# Recognizing a mixed surface on 6,7-dimethyl-8-ribityllumazine synthase

Hydrophobic side chains tend to gain from being buried, whereas charged groups give up their water at a cost that a polar partner must repay. The largely helical site considered here, on 6,7-dimethyl-8-ribityllumazine synthase, presents both kinds close together, and a binder has to accommodate them on a single face.

The target sequence is: MAKSIAIVAGSFHKDLVDKMVDEARKAASENNLIVEEVSWVPGSMEVPLQLKRLLIRESIEGAVVLGIIEKGDTDHGLVMGQAVTKGIIDLQLTSMKPIGYGIIGPGATDNQIESRLLPYARKAVLAVSEMLSN

The starting design, a minibinder of 68 residues, is: SEIDEMLASYSDDERQQFLFNVFVDIVTDLDAGLEPLEEDMEIKASAIKLLGPEEVKRDLDKAKKAVQ

Predicted complex (target, then binder):
């Protein structure tokens, strides 16, 4: 029986994150996971709330977060990136549902972002798939 | 450093999850033929200081298996 996941995608650099969503859908299909919903949010600050809304649903057994954090959004990822990451960790532990982390940055250059779109989307899905198999 | 303080401030479960995500990013970069991001390598160095090189190596091996 295939398990259902959600994707929460930040819309900053939406054209690039769209490529990540497409790759995540391919990786999910390859790993017998159903993508029940793709939910777009304006930025990384909105990710924890949207994840909580989706993970409350019994049908959704895990989630993948996709996005890009430039240096301007977080100061080297210390203040804002740390807060978002801790929120995601808290949600995993309180929901007991895995959340795959496919966020590029903080501190990545344009070239570093481009080269990571597909592999980061794929690894996020693979991590959820591994956690659901346990 | 700020990274050292951050890792120390997590509970054991939070730290394990946070480091797992960072190690998955490092392994993903290396498998794609990319140099790991500077911040990820700084976090790895801080983890070695806190947990020791043997535990970090084992955790890196776990991350590698998770993305195969």

All structures and effects described here are computed predictions, unconfirmed by experiment.

In the starting complex, the binder's second helix runs from the target's Lys86 and Ile89, past Tyr101, to Tyr120 and Lys123. The binder loop that follows lies against the target's Gln112, Ser115 and Arg116. Each candidate makes one substitution in the best design so far and is compared with that design.

## Asn21→Leu

Asn21→Leu, in the binder's second helix, is predicted to be harmless but brings no clear gain. Both side chains rest against the target's Tyr101, which suggests that this contact accepts an amide or a hydrocarbon of similar size. Asn21 stays.

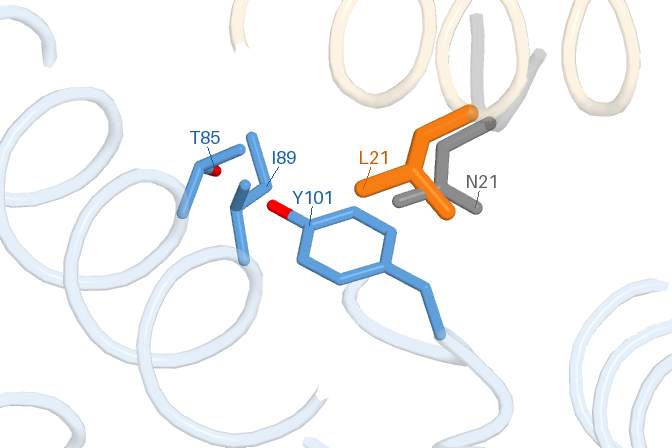
Asn21→Leu is shown with the old side chain in gray, the new one in orange and the target's Thr85, Ile89 and Tyr101 in blue. Only one of the repeated predictions is pictured each time, with dashes for its possible hydrogen bonds; some don't hold up in repeat predictions, and the text doesn't count them.

## Thr28→Tyr

Further along the same helix, Thr28→Tyr is predicted to be very harmful. Threonine nestles among the target's Pro119, Tyr120 and Lys123, whereas the tyrosine candidate cannot be placed reliably on the target. The ring is probably too large for that space, and Thr28 is retained.

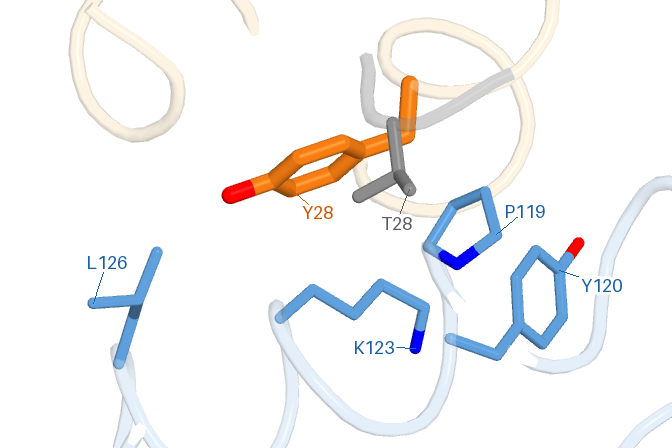
Thr28→Tyr appears with the target's Pro119, Tyr120, Lys123 and Leu126.

## Gln17→Leu

Gln17→Leu, also in the second helix, is predicted to be helpful. Glutamine touches the target's Ile89 and hydrogen-bonds to Gln92, while leucine lies against Gln92 and Leu93. Elsewhere, the binder's Asp13, Phe20 and Ala66 gain contacts with the target's Leu93, Ala127 and Glu130, respectively. Hydrophobic packing and a broader fit appear to outweigh the lost hydrogen bond. This candidate becomes the best design so far.

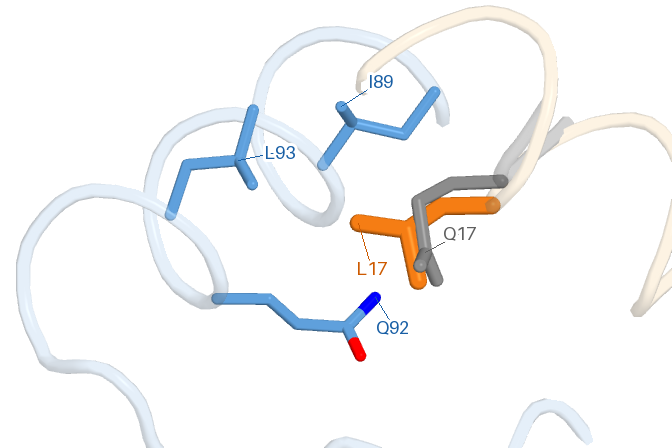
Gln17→Leu is drawn beside the target's Ile89, Gln92 and Leu93.

## Asp13→Trp

A harmful effect is predicted for Asp13→Trp, near the start of the second helix. Aspartate touches the target's Leu93, but tryptophan finds no lasting partner. The binder's Leu17, Phe20 and Val67 also lose their respective contacts with the target's Gln92, Ala127 and Leu126, so the bulky indole may disturb how the binder sits. Asp13 stays.

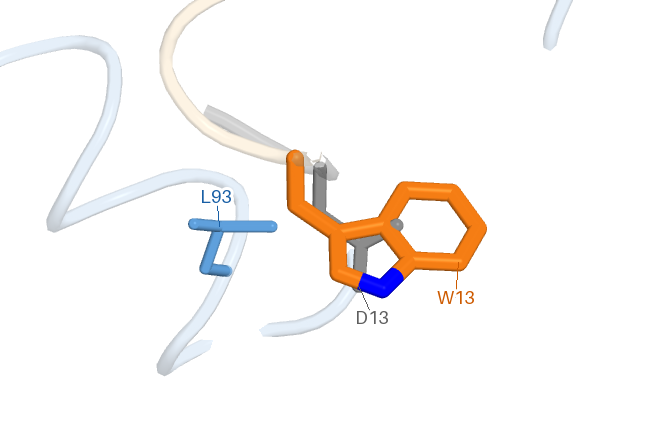
Asp13→Trp is shown with the target's Leu93.

## Leu34→Val

In the binder's loop, Leu34→Val is predicted to be harmful. Leucine presses against the target's Ser115 and Arg116, which valine only grazes. The shorter side chain probably lacks the necessary reach, and the substitution is dropped.

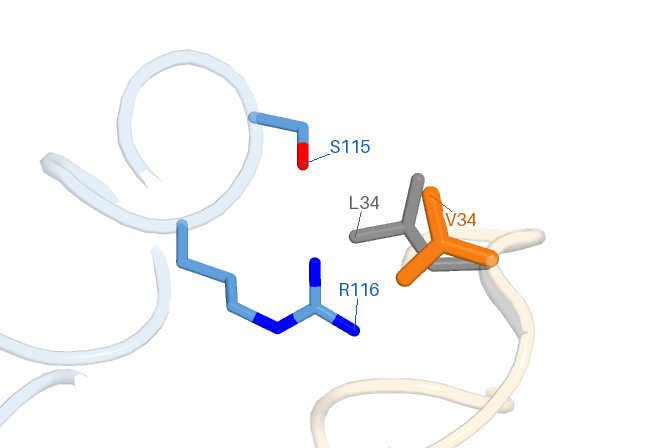
Leu34→Val appears beside the target's Ser115 and Arg116.

## Thr28→Gln

The Thr28→Gln substitution is predicted to be very harmful. Threonine's fit against the target's Pro119, Tyr120 and Lys123 gives way to a complex with no dependable arrangement. Glutamine is polar and flexible, but like tyrosine it may simply be too long. Thr28 remains.

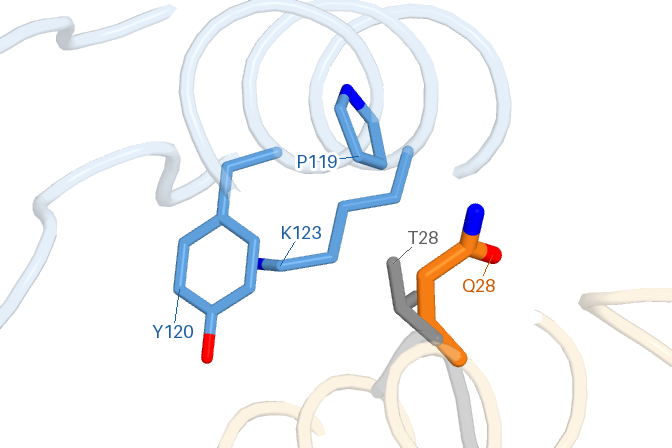
Thr28→Gln is drawn with the target's Pro119, Tyr120 and Lys123.

## Glu14→Gln

Early in the second helix, Glu14→Gln is predicted to be helpful. Glutamate forms a salt bridge with the target's Lys86 but also holds its negative charge near the target's Asp90. Glutamine gives up the bridge, keeps the packing against the target's Ile89 and hydrogen-bonds to Asp90. Turning a repulsion into a hydrogen bond seems to be worth more than the ion pair. Gln14 is carried forward with Leu17.

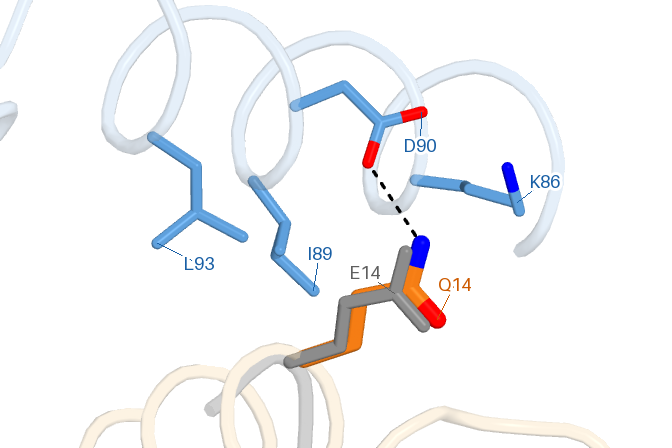
Glu14→Gln is shown among the target's Lys86, Ile89, Asp90 and Leu93.

## Asp25→Phe

Asp25→Phe, in the second helix, is predicted to be severely harmful. Aspartate lies against the target's Tyr120 and pairs with its Lys123, whereas with phenylalanine the binder's position becomes uncertain. The ring offers the lysine no comparable polar partner and may crowd the site as well. Asp25 is kept.

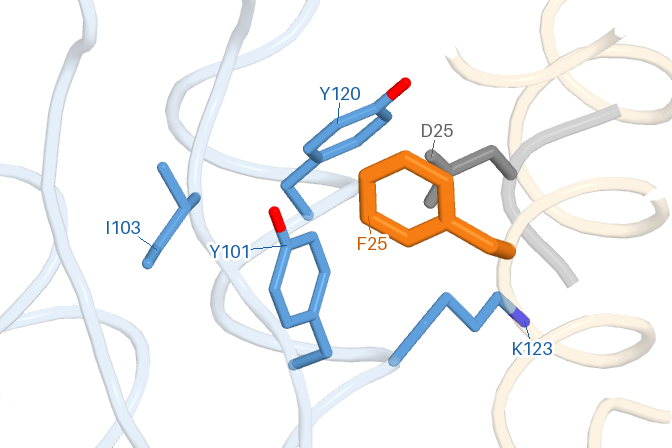
Asp25→Phe appears with the target's Tyr101, Ile103, Tyr120 and Lys123.

## Pro36→Ala

The loop substitution Pro36→Ala is predicted to be very harmful. Proline only brushes the target's Arg116, yet the alanine candidate has no convincing placement. Direct contacts do not explain this, though proline's restricted backbone may hold the loop in shape for its neighbors. Pro36 stays.

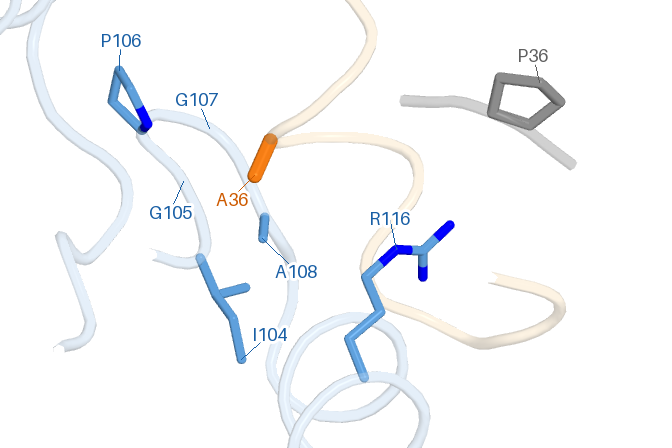
Pro36→Ala, laid onto the earlier design's pose, is shown with the target's Ile104 to Ala108 and Arg116.

## Thr28→Val

A very harmful effect is predicted for Thr28→Val. Valine has nearly the shape of threonine and touches the same target residues, Pro119, Tyr120 and Lys123. However, the binder's Asp13, Phe20 and Ala66 lose the contacts that arrived with Leu17. Size alone therefore cannot account for the preference at this position. Threonine's hydroxyl probably matters too, although the contacts do not show how. The substitution is discarded.

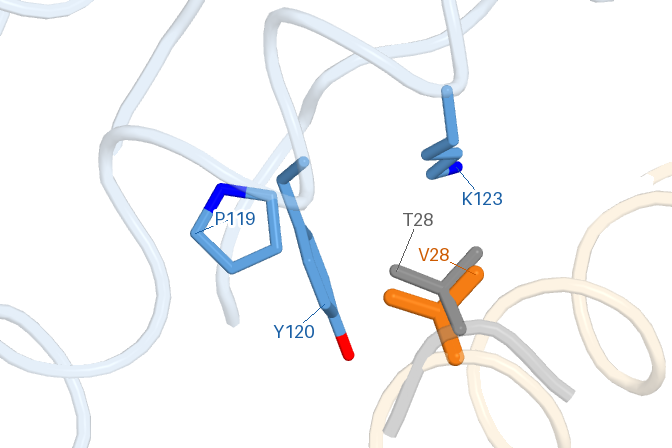
Thr28→Val is drawn against the target's Pro119, Tyr120 and Lys123.

## Gln14→Asp

Gln14→Asp is predicted to be strongly harmful. Aspartate restores the salt bridge to the target's Lys86, but it loses the packing on Ile89 and replaces the hydrogen bond to Asp90 with a meeting of like charges. The binder's Asp13, Phe20 and Ala66 also lose their target contacts. Both acids fare worse than glutamine here, which points to repulsion from Asp90, perhaps compounded by aspartate's shorter reach. Gln14 remains.

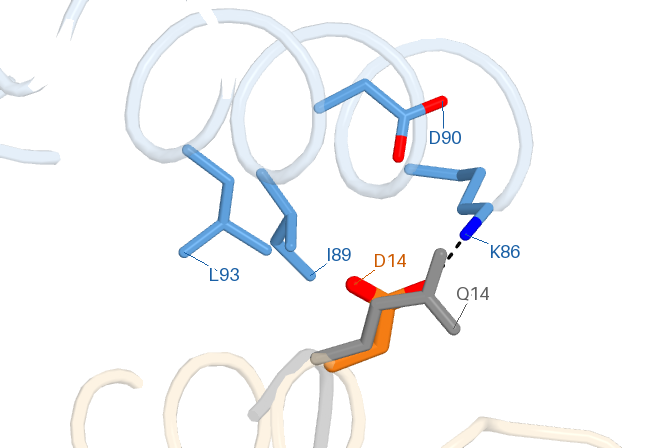
Gln14→Asp appears among the target's Lys86, Ile89, Asp90 and Leu93.

## Glu35→Pro

Glu35→Pro, in the loop, is predicted to be harmless, leaving the design about level. The hydrogen bond to the target's Arg116 is made through the backbone and survives, which plausibly explains the tolerance. A new contact between the binder's Glu39 and the target's Pro106 brings no evident advantage, so Glu35 stays.

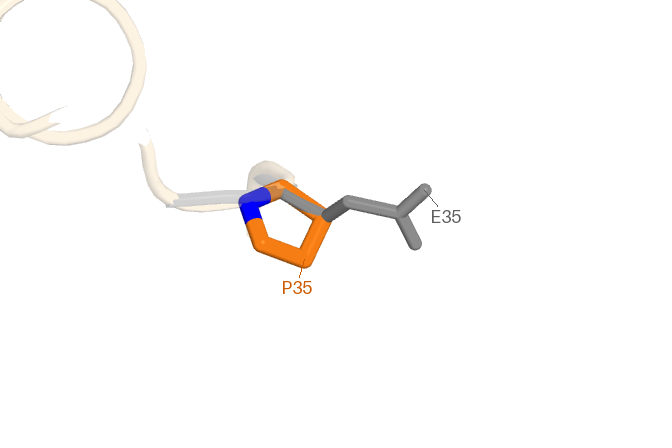
Glu35→Pro is shown with no target residue close enough to be drawn.

## Leu37→Phe

In the same loop, Leu37→Phe is predicted to be helpful. Phenylalanine keeps leucine's contacts with the target's Gln112 and Arg116 and also reaches Ala108 in a target loop. The broader ring probably covers surface that leucine leaves open. Phe37 joins Gln14 and Leu17 in the best design so far.

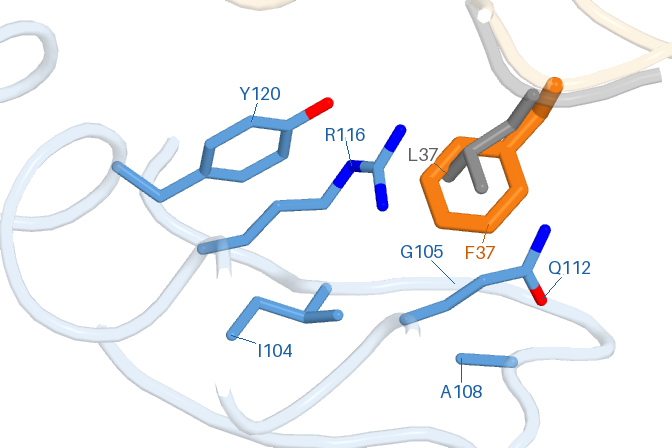
Leu37→Phe is drawn with the target's Ile104, Gly105, Ala108, Gln112, Arg116 and Tyr120.

## Ala66→Thr

Ala66→Thr, in the binder's fourth helix, is predicted to be essentially neutral. Threonine retains alanine's contact with the target's Glu130 and adds Ala127. Meanwhile, the binder's Phe20 and Val67 part from the target's Ala127 and Leu126, respectively. Gains and losses may cancel, and Ala66 is kept.

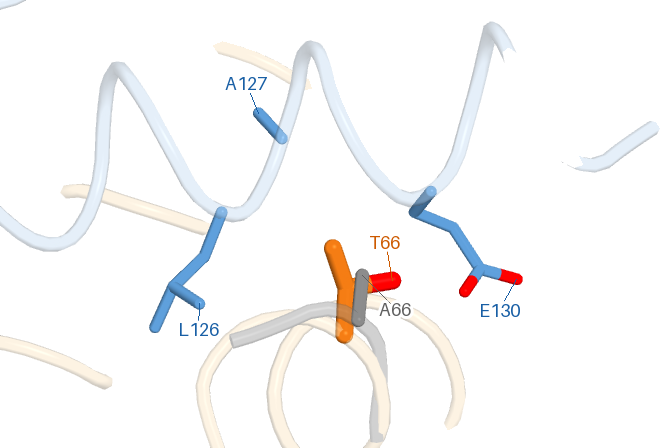
Ala66→Thr appears beside the target's Leu126, Ala127 and Glu130.

## Pro36→Gln

For Pro36→Gln, the predicted effect is very harmful. Proline has only a glancing contact with the target's Arg116, but with glutamine the whole binder lacks a reliable placement. A small nonpolar replacement and a longer polar one thus behave alike, supporting the inference that proline shapes the loop. Pro36 is retained.

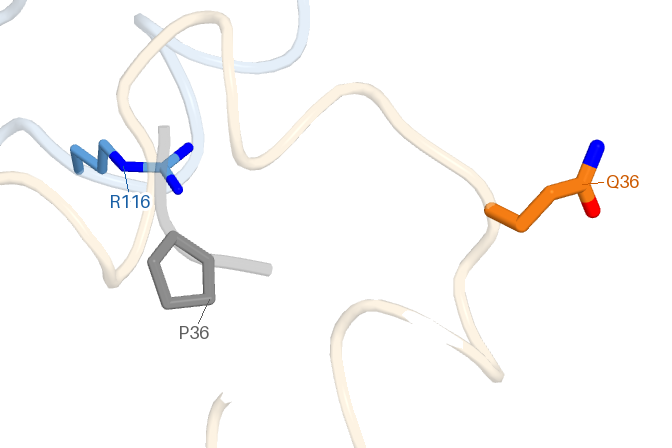
Pro36→Gln, laid onto the earlier design's pose, is shown with the target's Arg116.

## Asp25→Asn

Asp25→Asn is predicted to be harmless, with little change either way. Asparagine still rests on the target's Tyr120, and a hydrogen bond to Lys123 replaces the salt bridge. Set beside the phenylalanine result, this suggests that a compact polar group matters more here than a full charge. With no clear gain, Asp25 stays.

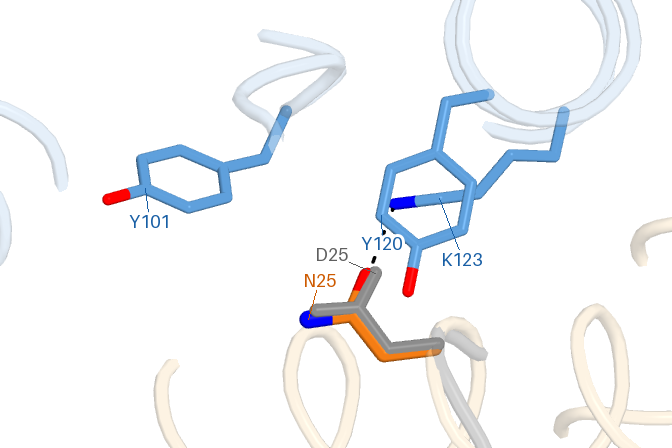
Asp25→Asn is drawn with the target's Tyr101, Tyr120 and Lys123.

## Asp29→Leu

Late in the second helix, Asp29→Leu is predicted to be very harmful. Aspartate forms a salt bridge with the target's Arg116 and both touches and hydrogen-bonds to its Tyr120. Leucine contacts the same pair without either polar interaction, and the binder's Thr28 loses contact with Tyr120. Packing alone apparently cannot replace the carboxylate, so Asp29 remains.

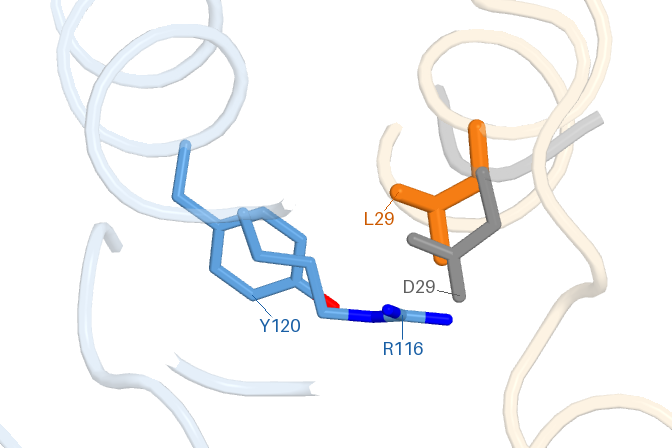
Asp29→Leu appears with the target's Arg116 and Tyr120.

## The design with Glu14→Gln, Gln17→Leu and Leu37→Phe

The best design overall carries these three substitutions. It is predicted to be far better than the starting design, and its interface is modelled with confidence.

Its sequence is: SEIDEMLASYSDDQRQLFLFNVFVDIVTDLDAGLEPFEEDMEIKASAIKLLGPEEVKRDLDKAKKAVQ

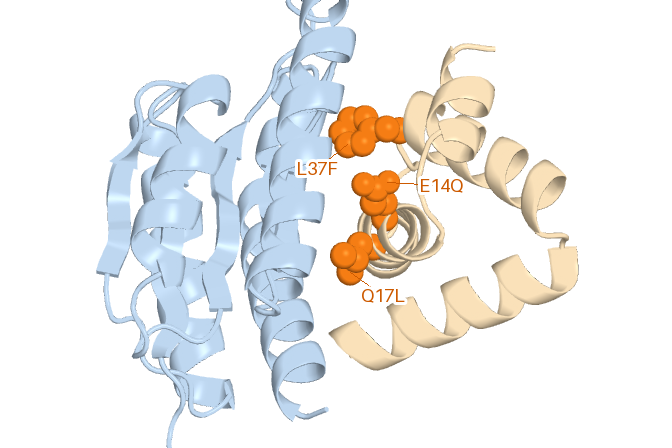
The whole final complex shows the target in pale blue and the binder in pale orange, with the side chains that differ from the start as orange spheres.

## What the target asks of a binder

Around the target's Arg116, Tyr120 and Lys123, the predictions favor compact polar side chains on the binder's second helix. Position 25 accepts aspartate or asparagine, position 28 prefers threonine even to the similarly shaped valine, and position 29 favors aspartate, which engages both the arginine and the tyrosine. Bulky or purely hydrophobic replacements at these positions are best avoided.

Toward the other end of that helix, they favor leucine at binder position 17, against the target's Ile89, Gln92 and Leu93, and a neutral amide at position 14, facing the target's Asp90. An acid at 14 is disfavored despite its salt bridge, and tryptophan at 13 is disfavored too.

In the binder's loop, the predictions favor the reach of leucine at 34, proline at 36 and an aromatic ring at 37. Binder positions 21, 35 and 66 tolerate the one alternative tried at each, whereas shortening Leu34 or replacing Pro36 is expected to weaken the interface.